The target is a DUF4440 domain-containing protein from Pseudomonadota.

Target sequence: MKQSTNAFSIWPIMCLALALIVNSNNLFADNSSDKRSVIETLNSNWNEAFNSGKPEAVSALYDQSAVLSPGNGEVLVGKTAIENLFRSFIDNGVHNHTIEIIDTHYDGTTLYEVSKWSAQGLEENGNKPVFAGILVNIFHVNDEGEWKSHLHTWNLSNNTGE

Starting minibinder sequence: SDEDQKNIAITKKLYDRFDSLKAAGKDAEARKALAELRAFLRALMSRPDFNLPKFLSKIEDPLVKAFVLAFHTLNFPGS

Backbone model:
């Protein structure tokens, strides 16, 4: 009494949605695109280090003689001074740091970015401040082939999250 | 000046208490000490005659200097 199996083995022929998103309109190989990807990774690592609340993880991303200015006319030199500054920002409750790249540059020797940055601070009197500005980060490759921050500076807008 | 030296001494005392409590894992007491330090610095830095480069140049303790710089940067941008 059994005629045939009514298996619903419908093999949809294929929704091979090739998520080749980036390649569908790539008419040009671009070496600055490759270095943008490097800077995206460096920024991700920096954000992870800072947002983990570990100032020593942040300072590890700088070379030994790095120079930093937090945009108020002061200059810090070396990993220890830089670590102490980021420890102090973390102690003051700065968190949720983000970076959005505006521009990158690589000429075979110098690698840098210009980017927007944003972070949040301690809530006071029912308000949580937002810090934001423009940064420049200039990277130097060390003897192990790792990119480290060599010169880092930013400004800081008066704009708060009201 | 004598005024800067007094304010630096108060800042260092407040910072050292905060840092010691944090290192000891006394989180609630460390938060109270931090709030006191921040309140003192906000009052000091809100004065019209406060001069950050002059004040920083007189601070010998690098951790206190870094804290003062970070606090001013966050709370008095563009000044």
């Amino acid at each position: 009494m059994k005629q045939s199996t009514n298996a619903f083995s419908i093999w949809p022929i294929m929704c091979l949605a090739l998520a080749l998103i980036v390649n569908s309109n790539n008419l040009f190989a671009d070496n600055s695109s490759d270095k943008r990807s490097v800077i995206e990774t460096l920024n991700s690592n920096w954000n992870e280090a800072f947002n983990s609340g570990k100032p020593e993880a942040v300072s590890a991303l700088y070379d030994q003689s790095a120079v930093l200015s937090p945009g108020n006319g002061e200059v810090l030199v070396g990993k220890t001074a830089i670590e102490n500054l980021f420890r102090s920002f973390i102690d003051n409750g700065v968190h949720n740091h983000t970076i959005e790249i505006i521009d990158t540059h690589y000429d075979g020797t110098t690698l840098y970015e210009v980017s927007k940055w944003s972070a949040q601070g301690l809530e006071e009197n029912g308000n949580k401040p937002v810090f934001a500005g423009i940064l420049v980060n200039i990277f130097h490759v060390n003897d192990e082939g790792e990119w480290k921050s060599h010169l880092h500076t930013w400004n800081l807008s008066n704009n708060t999250g009201e | 000046s004598d005024e800067d030296q007094k304010n630096i001494a108060i800042t260092k005392k407040l910072y050292d208490r905060f840092d010691s409590l944090k290192a000891a894992g006394k989180d609630a007491e460390a938060r109270k000490a931090l709030a006191e330090l921040r309140a003192f610095l906000r009052a000091l830095m809100s004065r019209p005659d406060f001069n950050l480069p002059k004040f920083l140049s007189k601070i010998e303790d690098p951790l206190v200097k870094a804290f003062v710089l970070a606090f001013h940067t966050l709370n008095f941008p563009g000044s």

Every structure here, and every gain, loss or lack of change in binding, is computed rather than measured.

## Design 1

Problem: Binder K58, in helix 3, makes no lasting contact with the target. Is there any binding penalty from K58E?

Solution: None; the prediction is a bonus, and this design becomes the reference. E58 makes no lasting contact either, so contacts do not explain the gain from reversing this charge.

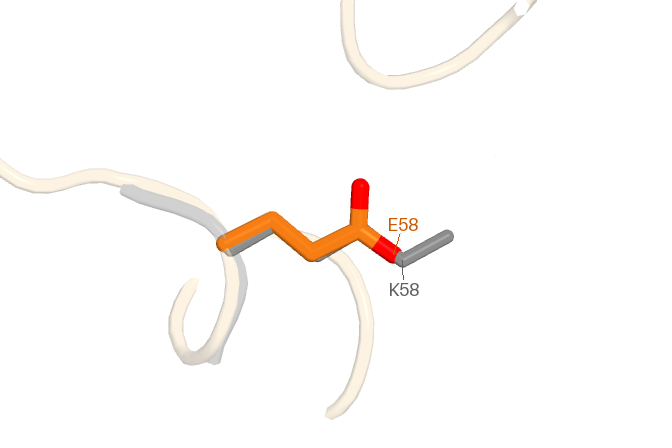
K58E, with the old side chain gray and the new one orange; target residues, blue in close-ups, are too distant to appear here. Dashes in these pictures mark polar contacts in a single prediction; the text goes by what most predictions agree on, which may be fewer bonds.

## Design 2

Problem: Binder T11, in helix 1, lies off the interface, while L63, in helix 4, rests against target N84. Would T11S with L63G make the binder better?

Solution: Probably not; predicted binding looks unchanged, and the reference stands. S11 stays off the interface, and G63 only grazes target S88. The leucine's contact with target N84 seems dispensable.

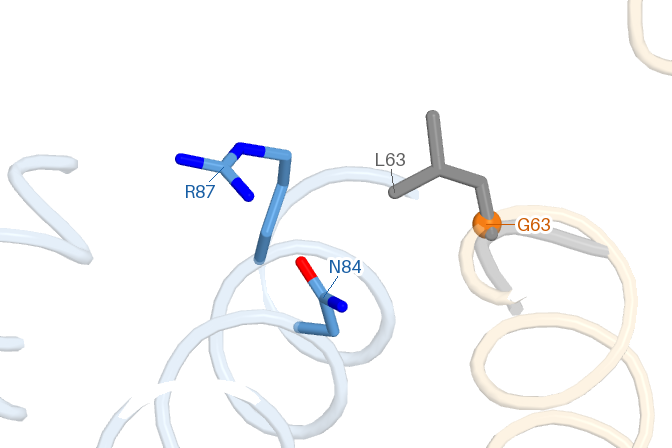
L63G beside target N84 and R87.

## Design 3

Problem: Binder K22, in helix 1, forms a salt bridge with target D91, while binder R31, in helix 2, has no steady partner on the target. Do K22I and R31G together damage the interface?

Solution: Yes, predicted binding suffers greatly, and both are dropped. The binder can no longer be placed reliably on the target. Isoleucine cannot form the salt bridge, and glycine may loosen helix 2, so either replacement could be responsible.

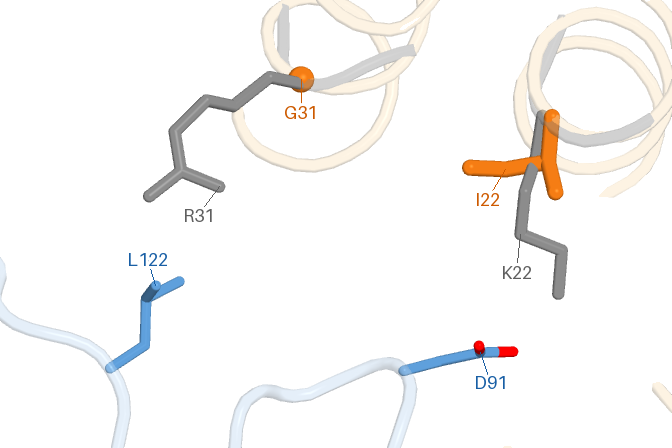
K22I and R31G laid onto the reference's pose, with target D91 and L122.

## Design 4

Problem: Binder Y15, in helix 1, makes no stable target contact. Binder T73, in helix 4, hydrogen-bonds to target N72 and lies against F89. In what direction, if any, would Y15H with T73I move binding?

Solution: Predicted binding stays put, as does the reference. I73 nestles against target P70, N72 and F89. Binder L69 leaves target P70, and binder D19 approaches the likewise negative target D91. Nonpolar packing may compensate for the missing hydrogen bond, though the two replacements' effects cannot be separated.

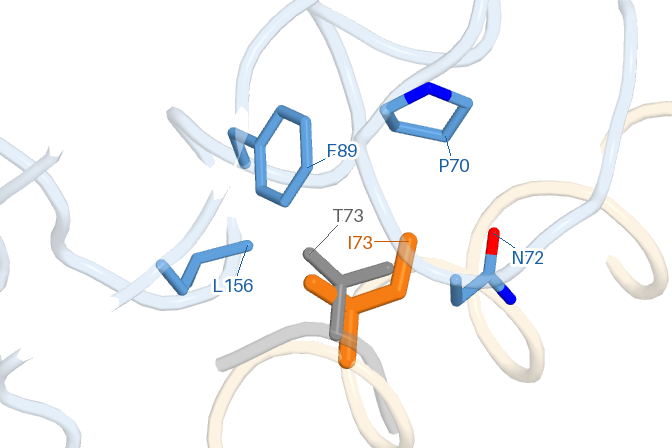
T73I among target P70, N72, F89 and L156.

## Design 5

Problem: The reference still has Y15, off the interface, and L63, against target N84. Assess whether Y15H with L63G damages binding.

Solution: It doesn't; predicted binding improves, and both replacements join K58E in the new reference. H15 has no steady target contact, G63 brushes target S88, and binder D19 again nears target D91. These contacts do not account for the gain. Each replacement also appears in a neutral pair (designs 2 and 4), so neither can take the credit alone.

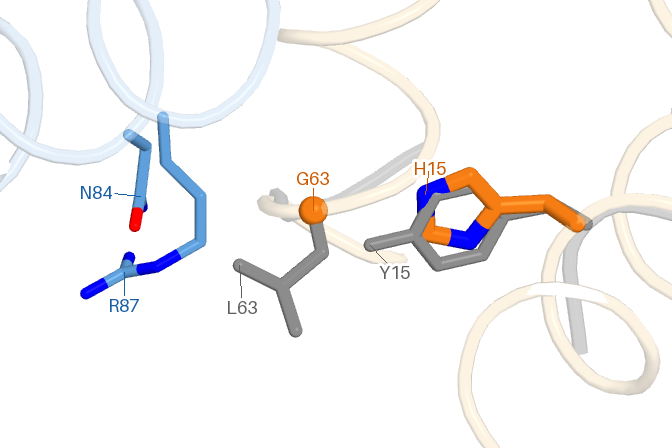
L63G and Y15H, shown with target N84 and R87.

## Design 6

Problem: Binder L56, in helix 3, leans on target E74. Where does the L56R design stand relative to the reference?

Solution: Level with it in predicted binding, so L56 stays. R56 forms a salt bridge with target E74. The cost of drawing charged groups away from water may cancel their attraction.

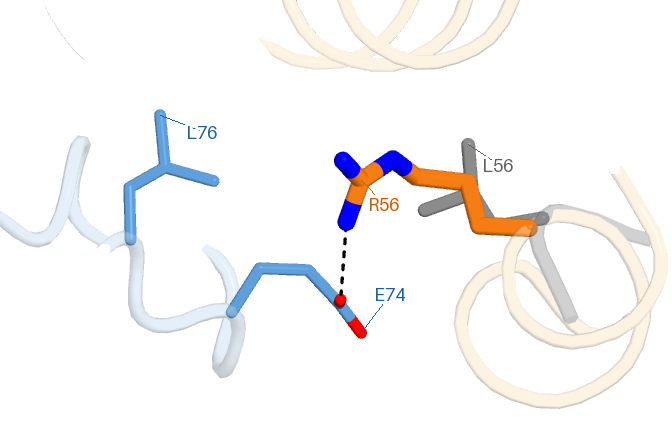
L56R next to target E74 and L76.

## Design 7

Problem: Binder L52, in helix 3, makes only glancing contact with target N72. Does L52E carry any binding penalty?

Solution: Yes, a penalty is predicted, and L52 is kept. E52 sits close to target E74, and repulsion between the two carboxylates is the likely cause.

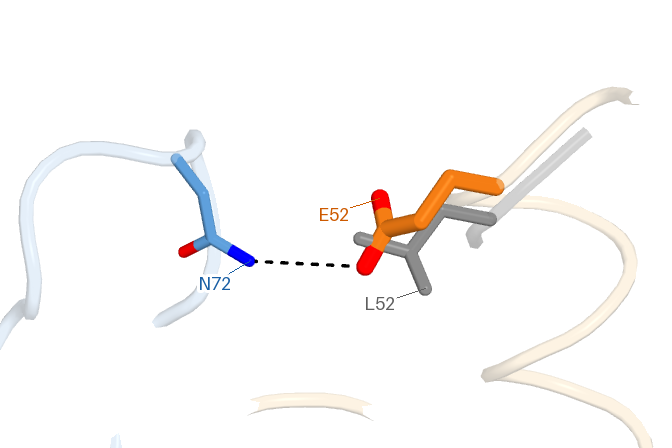
L52E near target N72.

## Design 8

Problem: Binder L74, in helix 4, fits against target F89, N92, V94 and F131. Would L74I make the binder better?

Solution: Probably not; computed binding looks the same, so L74 remains. I74 reaches the same residues, although binder R38 loses touch with target L122. This largely hydrophobic patch appears to accept either branching of the side chain.

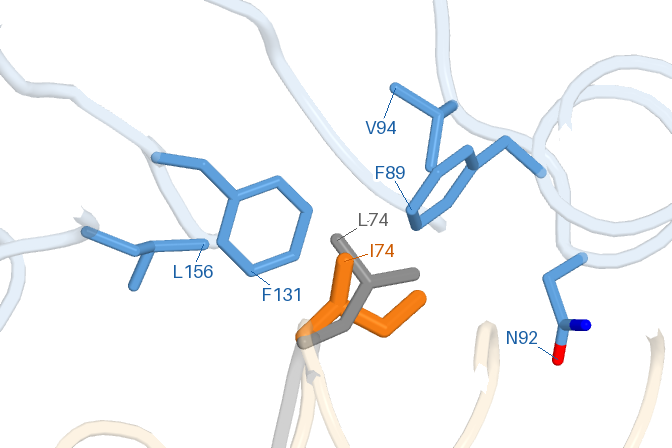
L74I with target F89, N92, V94, F131 and L156.

## Design 9

Problem: Binder R42, in helix 2, makes a salt bridge with target E124. Can you tell whether R42A damages the interface?

Solution: Binding is expected to hold, and the reference is unchanged. A42 has no lasting target contact. The lost bridge seems to contribute little, perhaps because binder R38 also pairs with target E124.

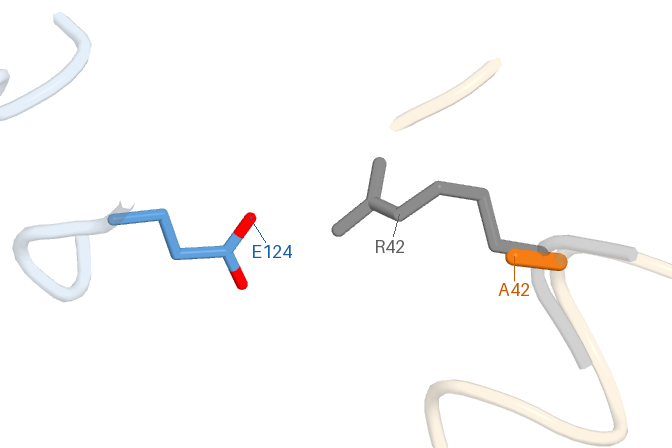
R42A opposite target E124.

## Design 10

Problem: Binder P62, in helix 4, just brushes target N84. Which way, if any, would P62G move binding?

Solution: Neither way, by prediction, and P62 is retained. G62 makes the same faint contact, which suggests that the interface depends little on the proline ring.

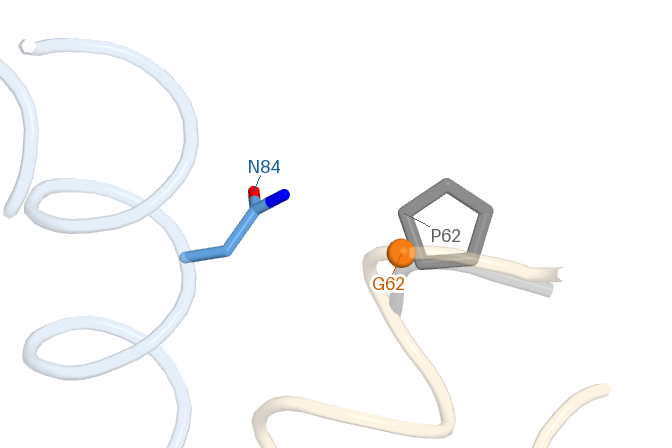
P62G close to target N84.

## Design 11

Problem: Binder P77, in the loop after helix 4, rests on target L156. Assess whether P77S harms binding.

Solution: It doesn't; modelled binding is stable, and the reference keeps P77. S77 only skims target N72 and L156, so the proline's closer packing probably adds little.

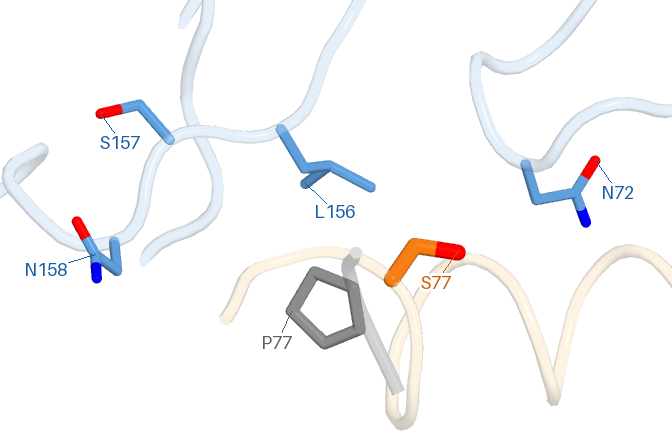
P77S alongside target N72, L156, S157 and N158.

## Design 12

Problem: Binder F67, in helix 4, presses against target S88 and N92, and its backbone hydrogen-bonds to S88. Where does F67I leave the design relative to the reference?

Solution: Behind it in predicted binding, so F67 stays. I67 keeps the backbone bond and packing with target S88 but loses N92. Binder L74 also loses target N92, while binder L34 gains it, and binder R38 parts from target L122. The broad aromatic ring probably spans this surface better than the shorter, β-branched isoleucine.

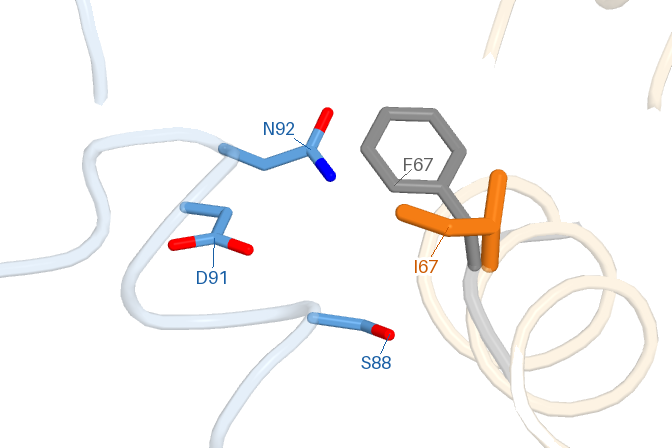
F67I facing target S88, D91 and N92.

## Design 13

Problem: Binder R38, in helix 2, hydrogen-bonds to target N92, lies along L122 and forms a salt bridge with E124. Binder A66, in helix 4, touches target N84. Is there a binding penalty from R38H with A66V?

Solution: Yes, a large one is predicted, and neither is kept. H38 packs against and hydrogen-bonds to target N92 and E124, without the salt bridge or the L122 contact. V66 meets target L85 instead of N84. Binder F67 shifts its packing from target S88 to D91, binder R31 picks up target L122, and binder L56 and L69 lose target E74 and P70, respectively.

The shorter, mostly neutral histidine may be a poor substitute for arginine, or the bulkier valine may displace helix 4. This pair cannot distinguish the two effects.

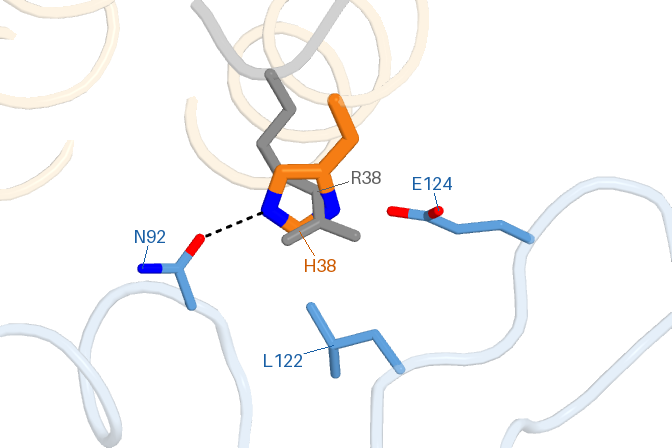
R38H with target N92, L122 and E124.

## Design 14

Problem: Binder A43, in helix 2, has no steady target contact, and binder A66 sits against target N84. In what direction, if any, would A43P with A66G move binding?

Solution: Sharply downward in the prediction, so both alanines remain. P43 stays off the interface. G66 exchanges packing against target N84 for a backbone hydrogen bond to S88, and binder R38 loses target L122. These modest shifts hardly explain so large a drop. Proline tends to break helices and glycine to loosen them, so either replacement may undermine the fold.

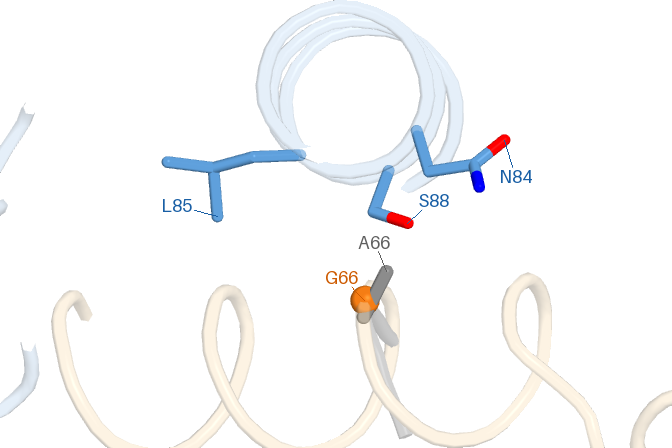
A66G beside target N84, L85 and S88.

## Design 15

Problem: Binder R38 engages target N92, L122 and E124, while binder F71, in helix 4, scarcely reaches target N92. Assess whether R38E with F71I damages binding.

Solution: It does; predicted binding suffers severely, and neither replacement is adopted. No reliable arrangement of the complex emerges. E38 would plausibly repel target E124, though losing the ring of binder F71 could also disturb the binder's own packing.

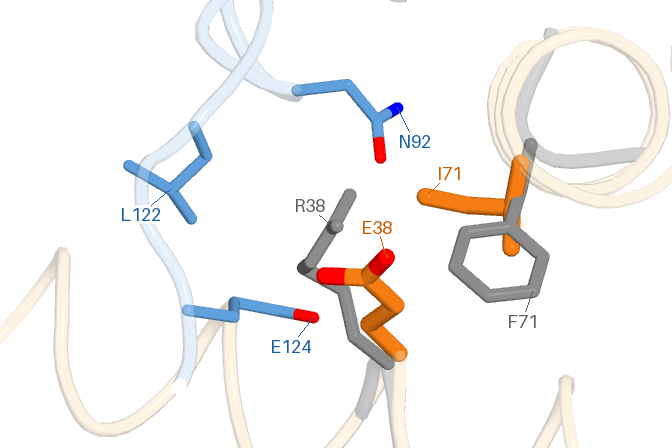
R38E and F71I laid onto the reference's pose, with target N92, L122 and E124.

## What the target wants

The best design is design 5, which carries Y15H, K58E and L63G and is predicted to bind far better than the starting minibinder.

Final sequence: SDEDQKNIAITKKLHDRFDSLKAAGKDAEARKALAELRAFLRALMSRPDFNLPKFLSEIEDPGVKAFVLAFHTLNFPGS

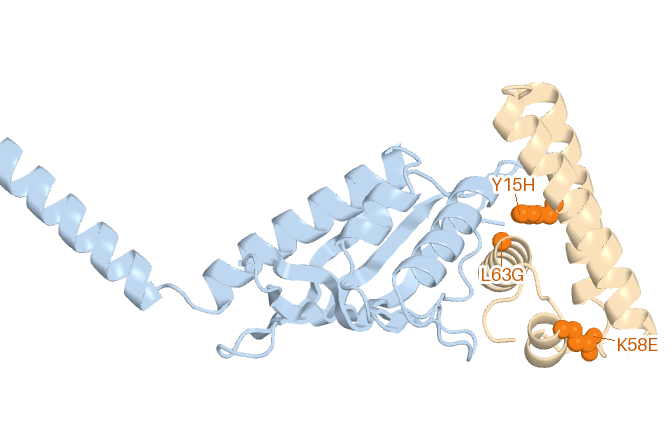
The whole final complex, with the target pale blue, the binder pale orange and the side chains that differ from the start as orange spheres.

The predictions favor a largely nonpolar face on binder helix 4. They prefer an aromatic ring to isoleucine at binder position 67, across target S88 and N92, and accept leucine or isoleucine at binder position 74, against target F89, V94 and F131. Binder A66, L69, A70 and T73 complete that face, though L69 and A70 are untested.

Beside it, the predictions favor keeping positive side chains at binder positions 38 and 22, opposite target E124 and D91. That evidence comes only from paired replacements, as does the case for alanine at binder position 66. Other salt bridges seem optional, since removing one at binder position 42 or adding one at 56 leaves predicted binding level.

The computed gains come from binder E58 and from H15 with G63, all at or beyond the edge of the interface, for reasons the contacts do not reveal. The predictions argue against an acid at binder position 52, near target E74. With less certainty about the individual causes, they also argue against an acid at binder position 38, proline at 43, and glycine at 31 or 66, although glycine is tolerated at 62 and 63.